How does an antibody grip a surface where opposite charges sit side by side? This site, on the response regulatory domain of the uncharacterized 76.5 kDa protein in the phbC 3' region of Thiocystis violacea, has a helix carrying an arginine next to an aspartate, with nonpolar patches nearby. Covering those charges strips away water, so a binder has to offer polar partners in exchange.

The target sequence was: RVLYLGSDQGLMRDLTALVEPKSVQLVQLGSASALAQELRRLAPEVVILDAAAVSVEGGLAAFLGTLYGGEAFHPRAICIARAGSGEDRMEQRLAALRAGAASYLVPPISVKRLASRVLRMC

The starting antibody Fv was: VH: QVQLVQSGAEVKKPGASVKVSCKASGYTFTNYYINWVRQAPGQGLEWMGWIDPKRGTTNYAQKVQGRVTMTADTSTSTAYMDLRSLRSDDTAVYYCARSIIDSRYPTFSVWGQGTTVTVSS VL: DIVMTQTPLSLSVTPGQPASISCKSSQSLLSFLGNTFLYWYLQKPGQPPQLLIYKASNRASGVPDRFSGSGSGTDFTLKISRVEAEDVGIYYCMQDREGPVTFGQGTKVEIK

Folding the sequences together gives this model.
């Protein structure tokens, strides 16, 4: 089971078309505040985090720190960077990986590559 | 036949709440999202949010965030939209519509008949 | 949010003549797998919207072949080859490429 936190409906629907035939369920979350509750309830293997959907101080790295700060089960995190460029993206990538992300992807996203990564992690 | 049947018309005063129901039949309720879309008199369509009935997860339009709660009862195959602190500009016809997330299939293809909510003093 | 802009907003058509409605999106509706998440609906008087066209060019089940959709990227067109009395109503385009779901303003089609 895979959770998607983000608003990219095209990505969500294309990814679903690629992974559902392989018996992987994709669940969309509307807000970052719902994620902690759903992690306990759904116990997903993978979470996909769109940086644009994470509006906390410190960005993805701070969010991941909160997400992984407790005990118990820790899903693997695939992070998707905001559209942007330059030095800030590189530092955000390193910070996210240091905070525990299993992968960090920069748009434009290859949905086929993302699906392959999700399937390998499940 | 796939069908969404909504509750009847409501007349409310400003500051009150309304809860509209949407009963599904003819399909597996938990396999599709239920969206709520409203239409003010003489106006276009405005998306309000969705609920995933299987998981209870929701996503609300920013304009109604904080005033709306969407729920689903899987035992009765019924979705609900509860809109609070009603204002006169909430006067509209409220529709439920099912959606599917899989890009292989059409979405927003089945709509309820609509529920008229009138907010007046 | 993706803004959907329809033109014209009103259209009066002689029965049996063609009609054409334009819809423009503020961003591309094309997905990575080549799907275009653009939809057309007809709302007849007193009825909920009904799906006509999904993914820009596919007719929904039961929709007459006089309806056709075309376009890609940001520019889309709905055509009715011969308008009939039952085609009266308000036509909406909709996108579900990026949340929130958004609709065009609507195009009212009437018979002269």
């Amino acid at each position: 089971r895979v959770l998607y936190l983000g608003s990219d409906q095209g990505l969500m629907r294309d990814l679903t078309a690629l992974v559902e035939p392989k018996s992987v369920q994709l669940v969309q979350l509307g807000s970052a505040s719902a994620l902690a509750q759903e992690l306990r309830r759904l116990a997903p293997e993978v979470v996909i985090l769109d940086a644009a959907a994470v509006s906390v101080e410190g960005g993805l790295a701070a969010f991941l720190g909160t997400l992984y700060g407790g005990e118990a089960f820790h899903p693997r995190a695939i992070c998707i960077a905001r559209a942007g460029s330059g030095e800030d993206r590189m530092e955000q990538r390193l910070a996210a990986l240091r905070a525990g992300a299993a992968s960090y992807l920069v748009p434009p996203i290859s949905v086929k590559r993302l699906a392959s990564r999700v399937l390998r992690m499940c | 036949q796939v069908q969404l049947v909504q509750s009847g018309a409501e007349v409310k005063k400003p500051g009150a709440s309304v809860k509209v129901s949407c009963k599904a039949s003819g399909y597996t309720f938990t396999n599709y999202y239920i969206n709520w879309v409203r239409q003010a008199p003489g106006q276009g369509l405005e998306w309000m949010g969705w609920i995933d009935p299987k998981r209870g997860t929701t996503n609300y339009a920013q304009k109604v965030q904080g005033r709306v709660t969407m729920t689903a009862d899987t035992s009765t195959s019924t979705a609900y939209m509860d809109l609070r602190s009603l204002r006169s500009d909430d006067t509209a016809v409220y529709y439920c519509a099912r959606s599917i997330i899989d890009s292989r299939y059409p979405t927003f293809s089945v709509w309820g008949q609509g529920t008229t909510v009138t907010v007046s003093s | 949010d993706i803004v959907m802009t329809q033109t014209p907003l009103s259209l009066s058509v002689t029965p049996g003549q063609p009609a054409s409605i334009s819809c423009k999106s503020s961003q591309s509706l094309l997905s990575f797998l080549g799907n275009t998440f653009l939809y057309w609906y007809l709302q007849k008087p007193g009825q909920p919207p009904q799906l006509l066209i999904y993914k820009a060019s596919n007719r929904a089940s039961g929709v007459p072949d006089r309806f056709s959709g075309s376009g890609s990227g940001t520019d889309f067109t709905l055509k009715i080859s011969r308008v009939e009395a039952e085609d009266v109503g308000i036509y909406y385009c909709m996108q579900d490429r990026e949340g929130p779901v958004t609709f065009g303003q609507g195009t009212k089609v009437e018979i002269k």

Every structure here was predicted, and every judgment about binding was drawn from those predictions, with nothing measured. Numbering runs sequentially along each chain rather than by an antibody scheme. Binder residues are labelled heavy or light, and all others belong to the target.

At the outset, light CDR1 surrounded target Asp14, while light CDR3 formed salt bridges to Asp8 and Arg13. Heavy CDR3 lay along the helix, and heavy CDR2 reached Val27 and Gln28 on a strand.

## Variant 1

Heavy I101L + light D96G ranked worse than the start. Heavy Ile101 had rested against target Met12 and Arg13, and light Asp96 had paired with that arginine's charge. The variant had no reliable pose. Losing the salt bridge was a plausible cause, although the two changes were not separated.

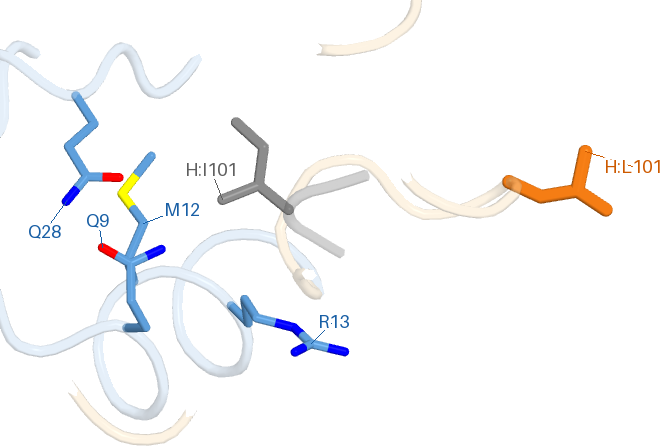
Heavy I101L is overlaid on the earlier pose near target Met12 and Arg13, with the old side chain gray, the new one orange and target residues blue. The close-ups each come from a single predicted structure, whose polar contacts are dashed; the text follows the consensus of the predictions, so the two can differ.

## Variant 2

Heavy Y33T left the ranking about where it was. This CDR1 tyrosine had only grazed target Gln28, and threonine made no lasting contact. Heavy-chain packing on Gly30 and Arg13 also slipped, at no evident cost.

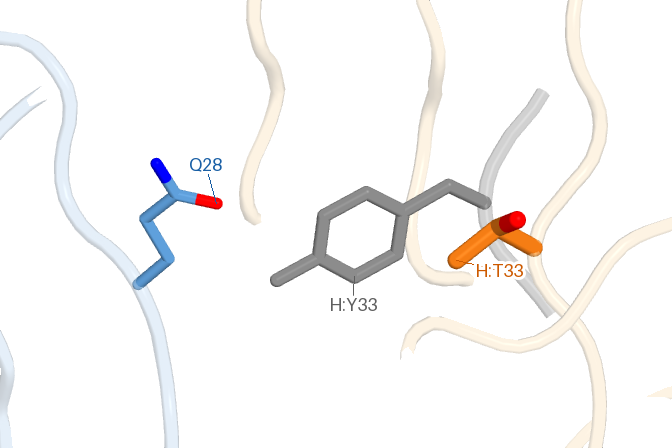
Heavy Y33T is shown beside target Gln28.

## Variant 3

With heavy G56D, predicted binding was essentially unchanged. An aspartate near target Arg41 might suggest a salt bridge, but it merely brushed the arginine, as glycine had.

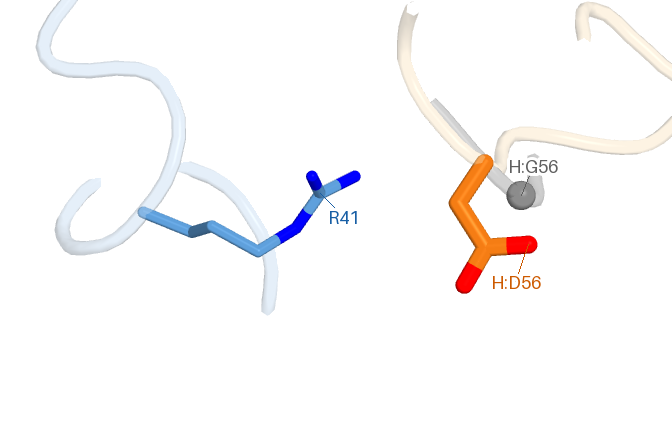
Heavy G56D is shown near target Arg41.

## Variant 4

Heavy Y105G + light D96Y was predicted to weaken binding. Heavy Tyr105 had no consistent target partner, whereas light Asp96 had touched Gln9 and paired with Arg13. No dependable pose emerged, but suspicion fell on the light change, since tyrosine cannot supply a carboxylate's charge.

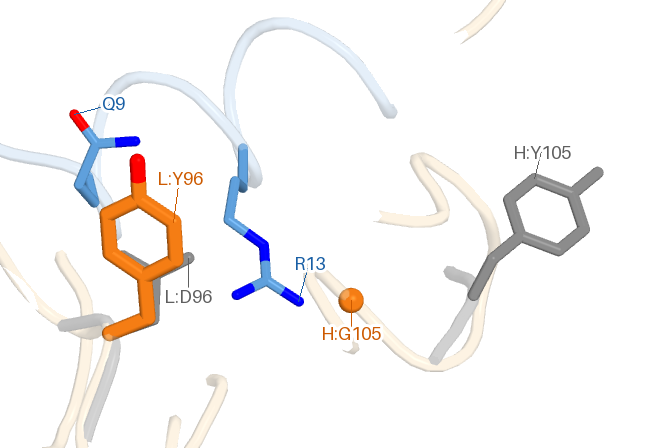
Light D96Y and heavy Y105G are overlaid on the earlier pose with target Gln9 and Arg13.

## Variant 5

Heavy I100P + light F32Y ranked better and became the current lead. In heavy CDR3, isoleucine had scarcely reached target Arg13; proline packed against it, and a backbone hydrogen bond formed. Proline restricts the backbone and may have held the loop in a suitable shape. Heavy Thr107 also gained a hydrogen bond to Arg13.

Light Tyr32 kept the ring's contacts with target Leu11 and Val111 and added Pro108 and Ile109, though its backbone bond to Asp14 disappeared. Heavy-chain packing on Met12 and Gly30 was lost too. Either change, or both, could have supplied the gain.

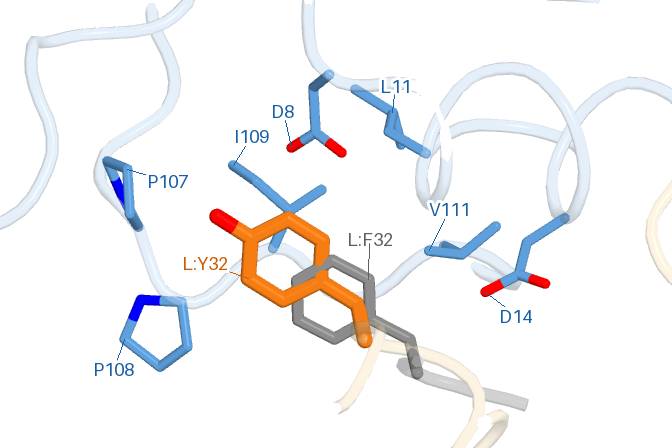
Light F32Y is shown among target Leu11, Asp14, Pro108, Ile109 and Val111.

## Variant 6

Heavy S103R + light L33F ranked far worse than the current lead. Heavy Ser103 had hydrogen-bonded to target Arg13 and Asp14, while light Leu33 had fitted against Asp14 and Lys112, its backbone bonding to the aspartate. Without a trustworthy pose, we could only infer that a positive charge beside Arg13, a broad ring beside Asp14, or both were unwelcome.

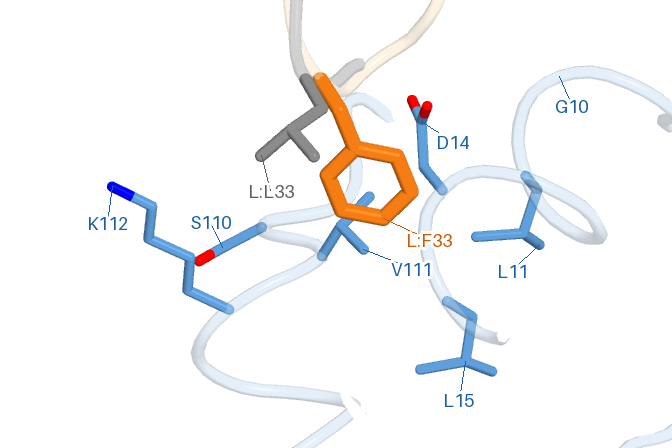
Light L33F is overlaid on the earlier pose near target Asp14, Val111 and Lys112.

## Variant 7

At the same positions, heavy S103M + light L33W was expected to reduce affinity sharply. Again the complex could not be placed with confidence. Methionine is neutral, so charge repulsion could not explain both results. Their shared feature was an aromatic replacement for light Leu33, which suggested crowding without proving it.

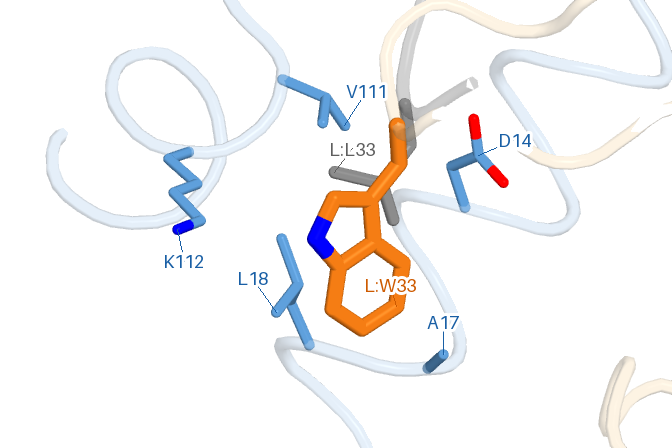
Light L33W is shown with target Asp14, Leu18, Val111 and Lys112.

## Variant 8

Light D96S + R97N fell far below the current lead. These CDR3 neighbours had formed complementary salt bridges, light Asp96 with target Arg13 and light Arg97 with Asp8. The new pose was uncertain, but neutral serine and asparagine could preserve neither charge pair.

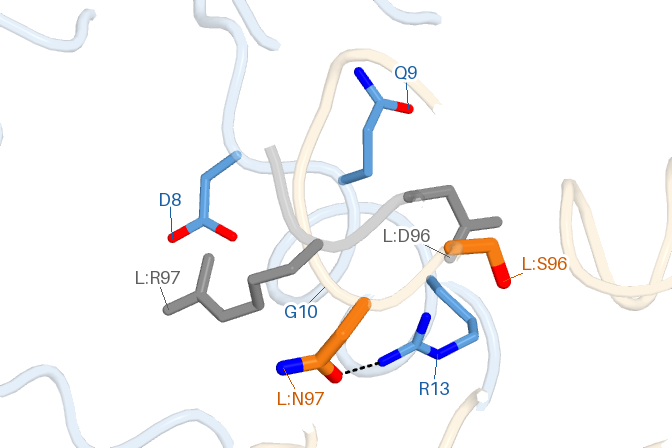
Light D96S and R97N are shown with target Asp8, Gln9, Gly10 and Arg13.

## Variant 9

Light Y32L + D96K was predicted to weaken binding greatly. One change removed the ring lying against target Leu11, Pro108, Ile109 and Val111; the other turned the partner of Arg13 positive. Poorer packing and repulsion were both plausible, and no reliable pose distinguished them.

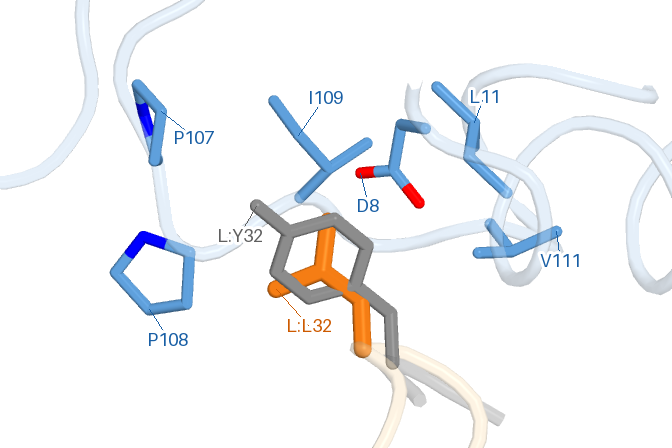
Light Y32L is overlaid on the earlier pose near target Leu11, Pro108, Ile109 and Val111.

## Variant 10

Light L33T ranked level with the current lead and was not kept. Threonine hydrogen-bonded to target Asp14 and packed against it and Val111, giving up Lys112. Tolerance of a smaller residue fitted the idea that the aromatic rings had been too bulky.

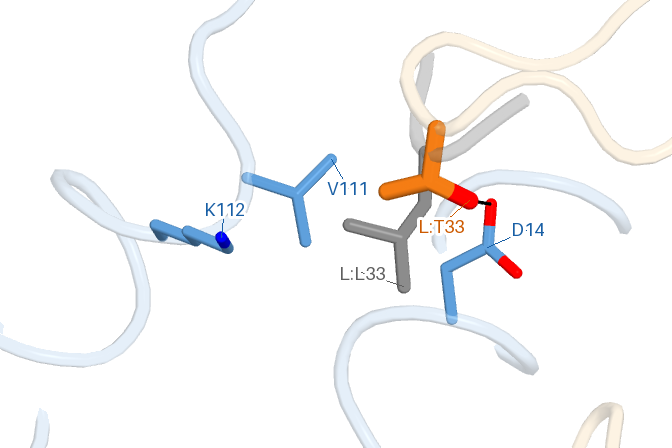
Light L33T is shown beside target Asp14, Val111 and Lys112.

## Variant 11

Light G99L was expected to enhance affinity, and it was carried forward. Glycine had offered just a backbone hydrogen bond to target Ser7. Leucine kept that bond and laid its side chain against Ser7 and Gln9, probably filling unused space. Meanwhile light Tyr32 left Pro108 and gained hydrogen bonds to Asp8 and, through its backbone, Asp14, so some benefit may have been indirect.

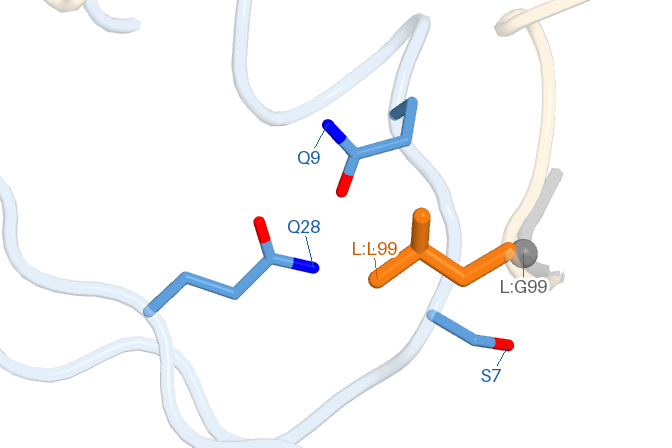
Light G99L is shown with target Ser7, Gln9 and Gln28.

## Variant 12

Heavy R55F + light R97Y made little difference to the ranking, and the current lead stood. Heavy Phe55 retained contact with target Val27 and a backbone bond to Arg41, adding packing against Arg1 and Leu42. Light Tyr97 kept the backbone bonds to Gln9 and Gly10 but lost the Asp8 salt bridge. A gain and a loss may have cancelled.

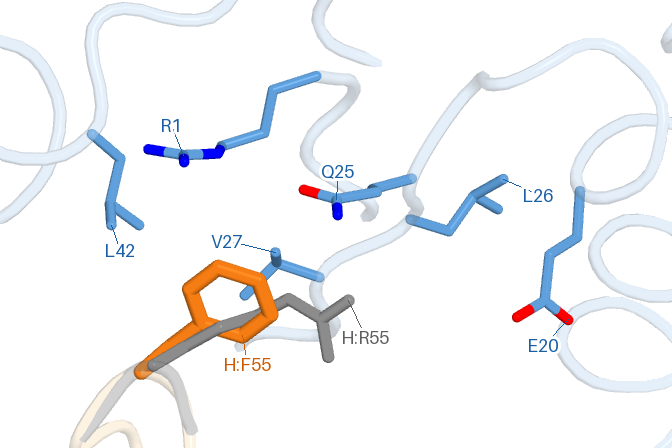
Heavy R55F is shown among target Arg1, Gln25, Val27 and Leu42.

## Variant 13

Heavy R55F + S103E was predicted to strengthen binding, and both changes entered the current lead. Phenylalanine again covered target Arg1, Val27 and Leu42, a partly nonpolar patch that might suit a neutral ring better than another arginine.

Heavy Ser103 had by now only packed against Arg13, and glutamate did likewise. Its charge may have helped, but no salt bridge appeared. Elsewhere, light Tyr39 gained a hydrogen bond to Arg13, while light Asn35 lost one to Asp14. Neither change was tested alone.

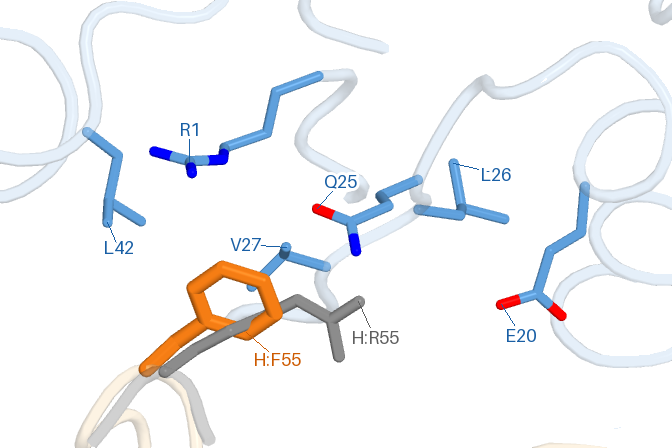
Heavy R55F is shown against target Arg1, Val27 and Leu42.

## Variant 14

Light F37T + R97S ranked worse. Light Phe37 had covered target Gly10 and Arg13, whereas threonine hardly reached the arginine. Light Ser97 preserved the backbone bonds but gave up the Asp8 salt bridge. Because variant 12 had lost that bridge without a net penalty, reduced packing around Gly10 probably contributed here.

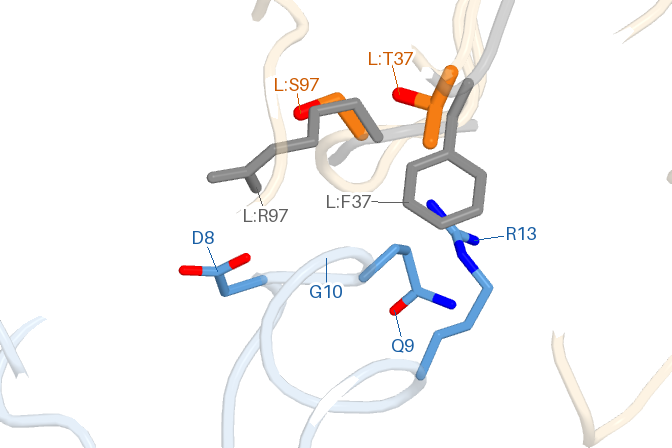
Light F37T and R97S are shown with target Asp8, Gln9, Gly10 and Arg13.

## Variant 15

On its own, heavy Y105G had no appreciable effect on predicted affinity and was set aside. Neither residue held a stable target contact. This pointed to light D96Y as the trouble in variant 4, although the surrounding design had since changed.

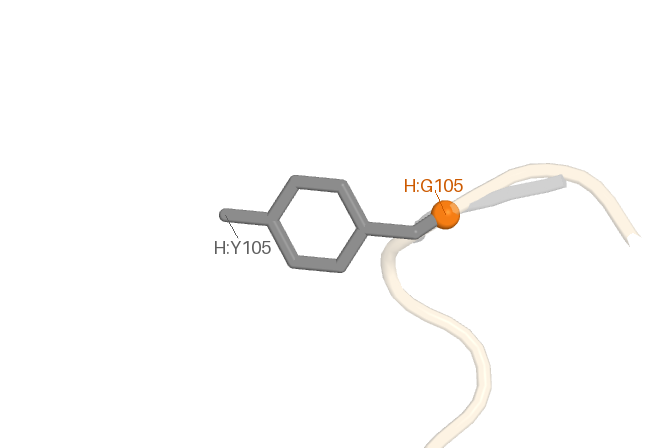
Heavy Y105G is shown with no target residue near enough to draw.

## Variant 16

Heavy F55H + I101V roughly matched the current lead without replacing it. Histidine exchanged packing on target Arg1 and Leu42 for packing and a hydrogen bond with Gln25, while staying against Val27. Valine touched Thr16 just as isoleucine had. Both appeared to be workable substitutes.

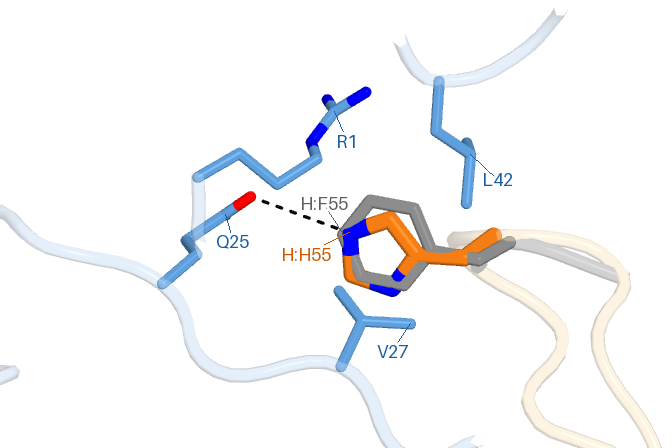
Heavy F55H is shown with target Arg1, Gln25, Val27 and Leu42.

## Variant 17

Heavy G56K ranked about the same as the current lead. Lysine only skimmed target Arg41, like glycine and aspartate before it. With neither charge making a difference, this position seemed peripheral.

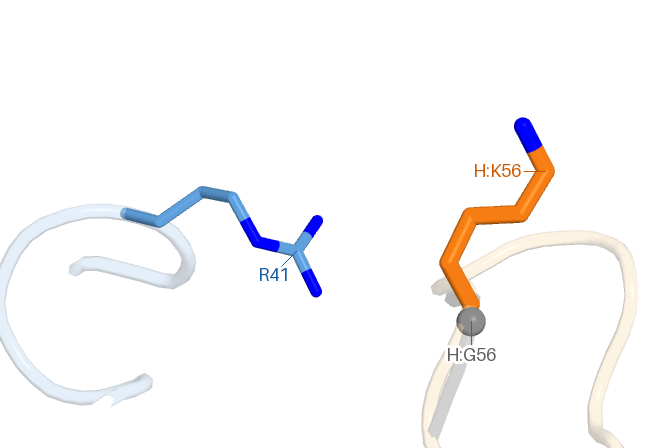
Heavy G56K is shown near target Arg41.

## What the predictions favored

The best design overall was variant 13, which ranked far better than the start. It carried heavy R55F + I100P + S103E and light F32Y + G99L, and its interface was predicted with confidence.

Its sequence was: VH: QVQLVQSGAEVKKPGASVKVSCKASGYTFTNYYINWVRQAPGQGLEWMGWIDPKFGTTNYAQKVQGRVTMTADTSTSTAYMDLRSLRSDDTAVYYCARSPIDERYPTFSVWGQGTTVTVSS VL: DIVMTQTPLSLSVTPGQPASISCKSSQSLLSYLGNTFLYWYLQKPGQPPQLLIYKASNRASGVPDRFSGSGSGTDFTLKISRVEAEDVGIYYCMQDRELPVTFGQGTKVEIK

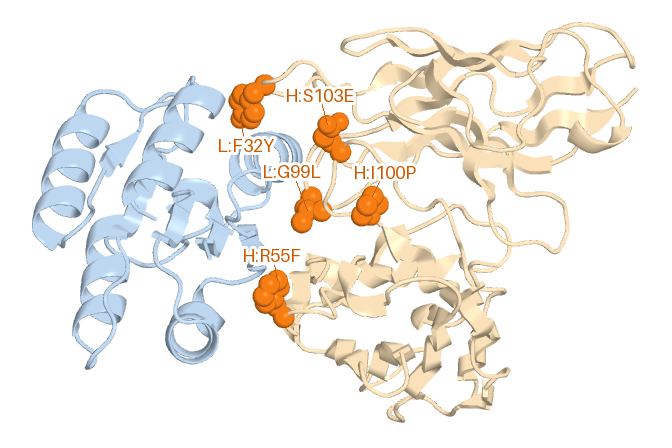
The whole final complex is shown with the target pale blue, the binder pale orange and side chains differing from the start as orange spheres.

The predictions favored a binder that gave the target's charges partners and packed around them. Target Arg13 met the carboxylate of light Asp96, hydrogen bonds from heavy Thr107 and light Tyr39, and the ring of light Phe37. Asp8 paired with light Arg97, while Asp14 was held by light Ser31 and the backbone of light Tyr32 and Leu33.

Around that core, the preferred side chains were an aromatic at light 32, leucine or threonine at light 33, and leucine at light 99, the only improvement traced to a single change. Proline at heavy 100, a ring at heavy 55 and glutamate at heavy 103 were supported only in combinations. Heavy 33, 56 and 105 were indifferent to the changes tried.

The warnings all came from paired changes. The predictions argued against removing the acid at light 96, putting a large aromatic at light 33 alongside arginine or methionine at heavy 103, and shrinking light Phe37 and Arg97 together.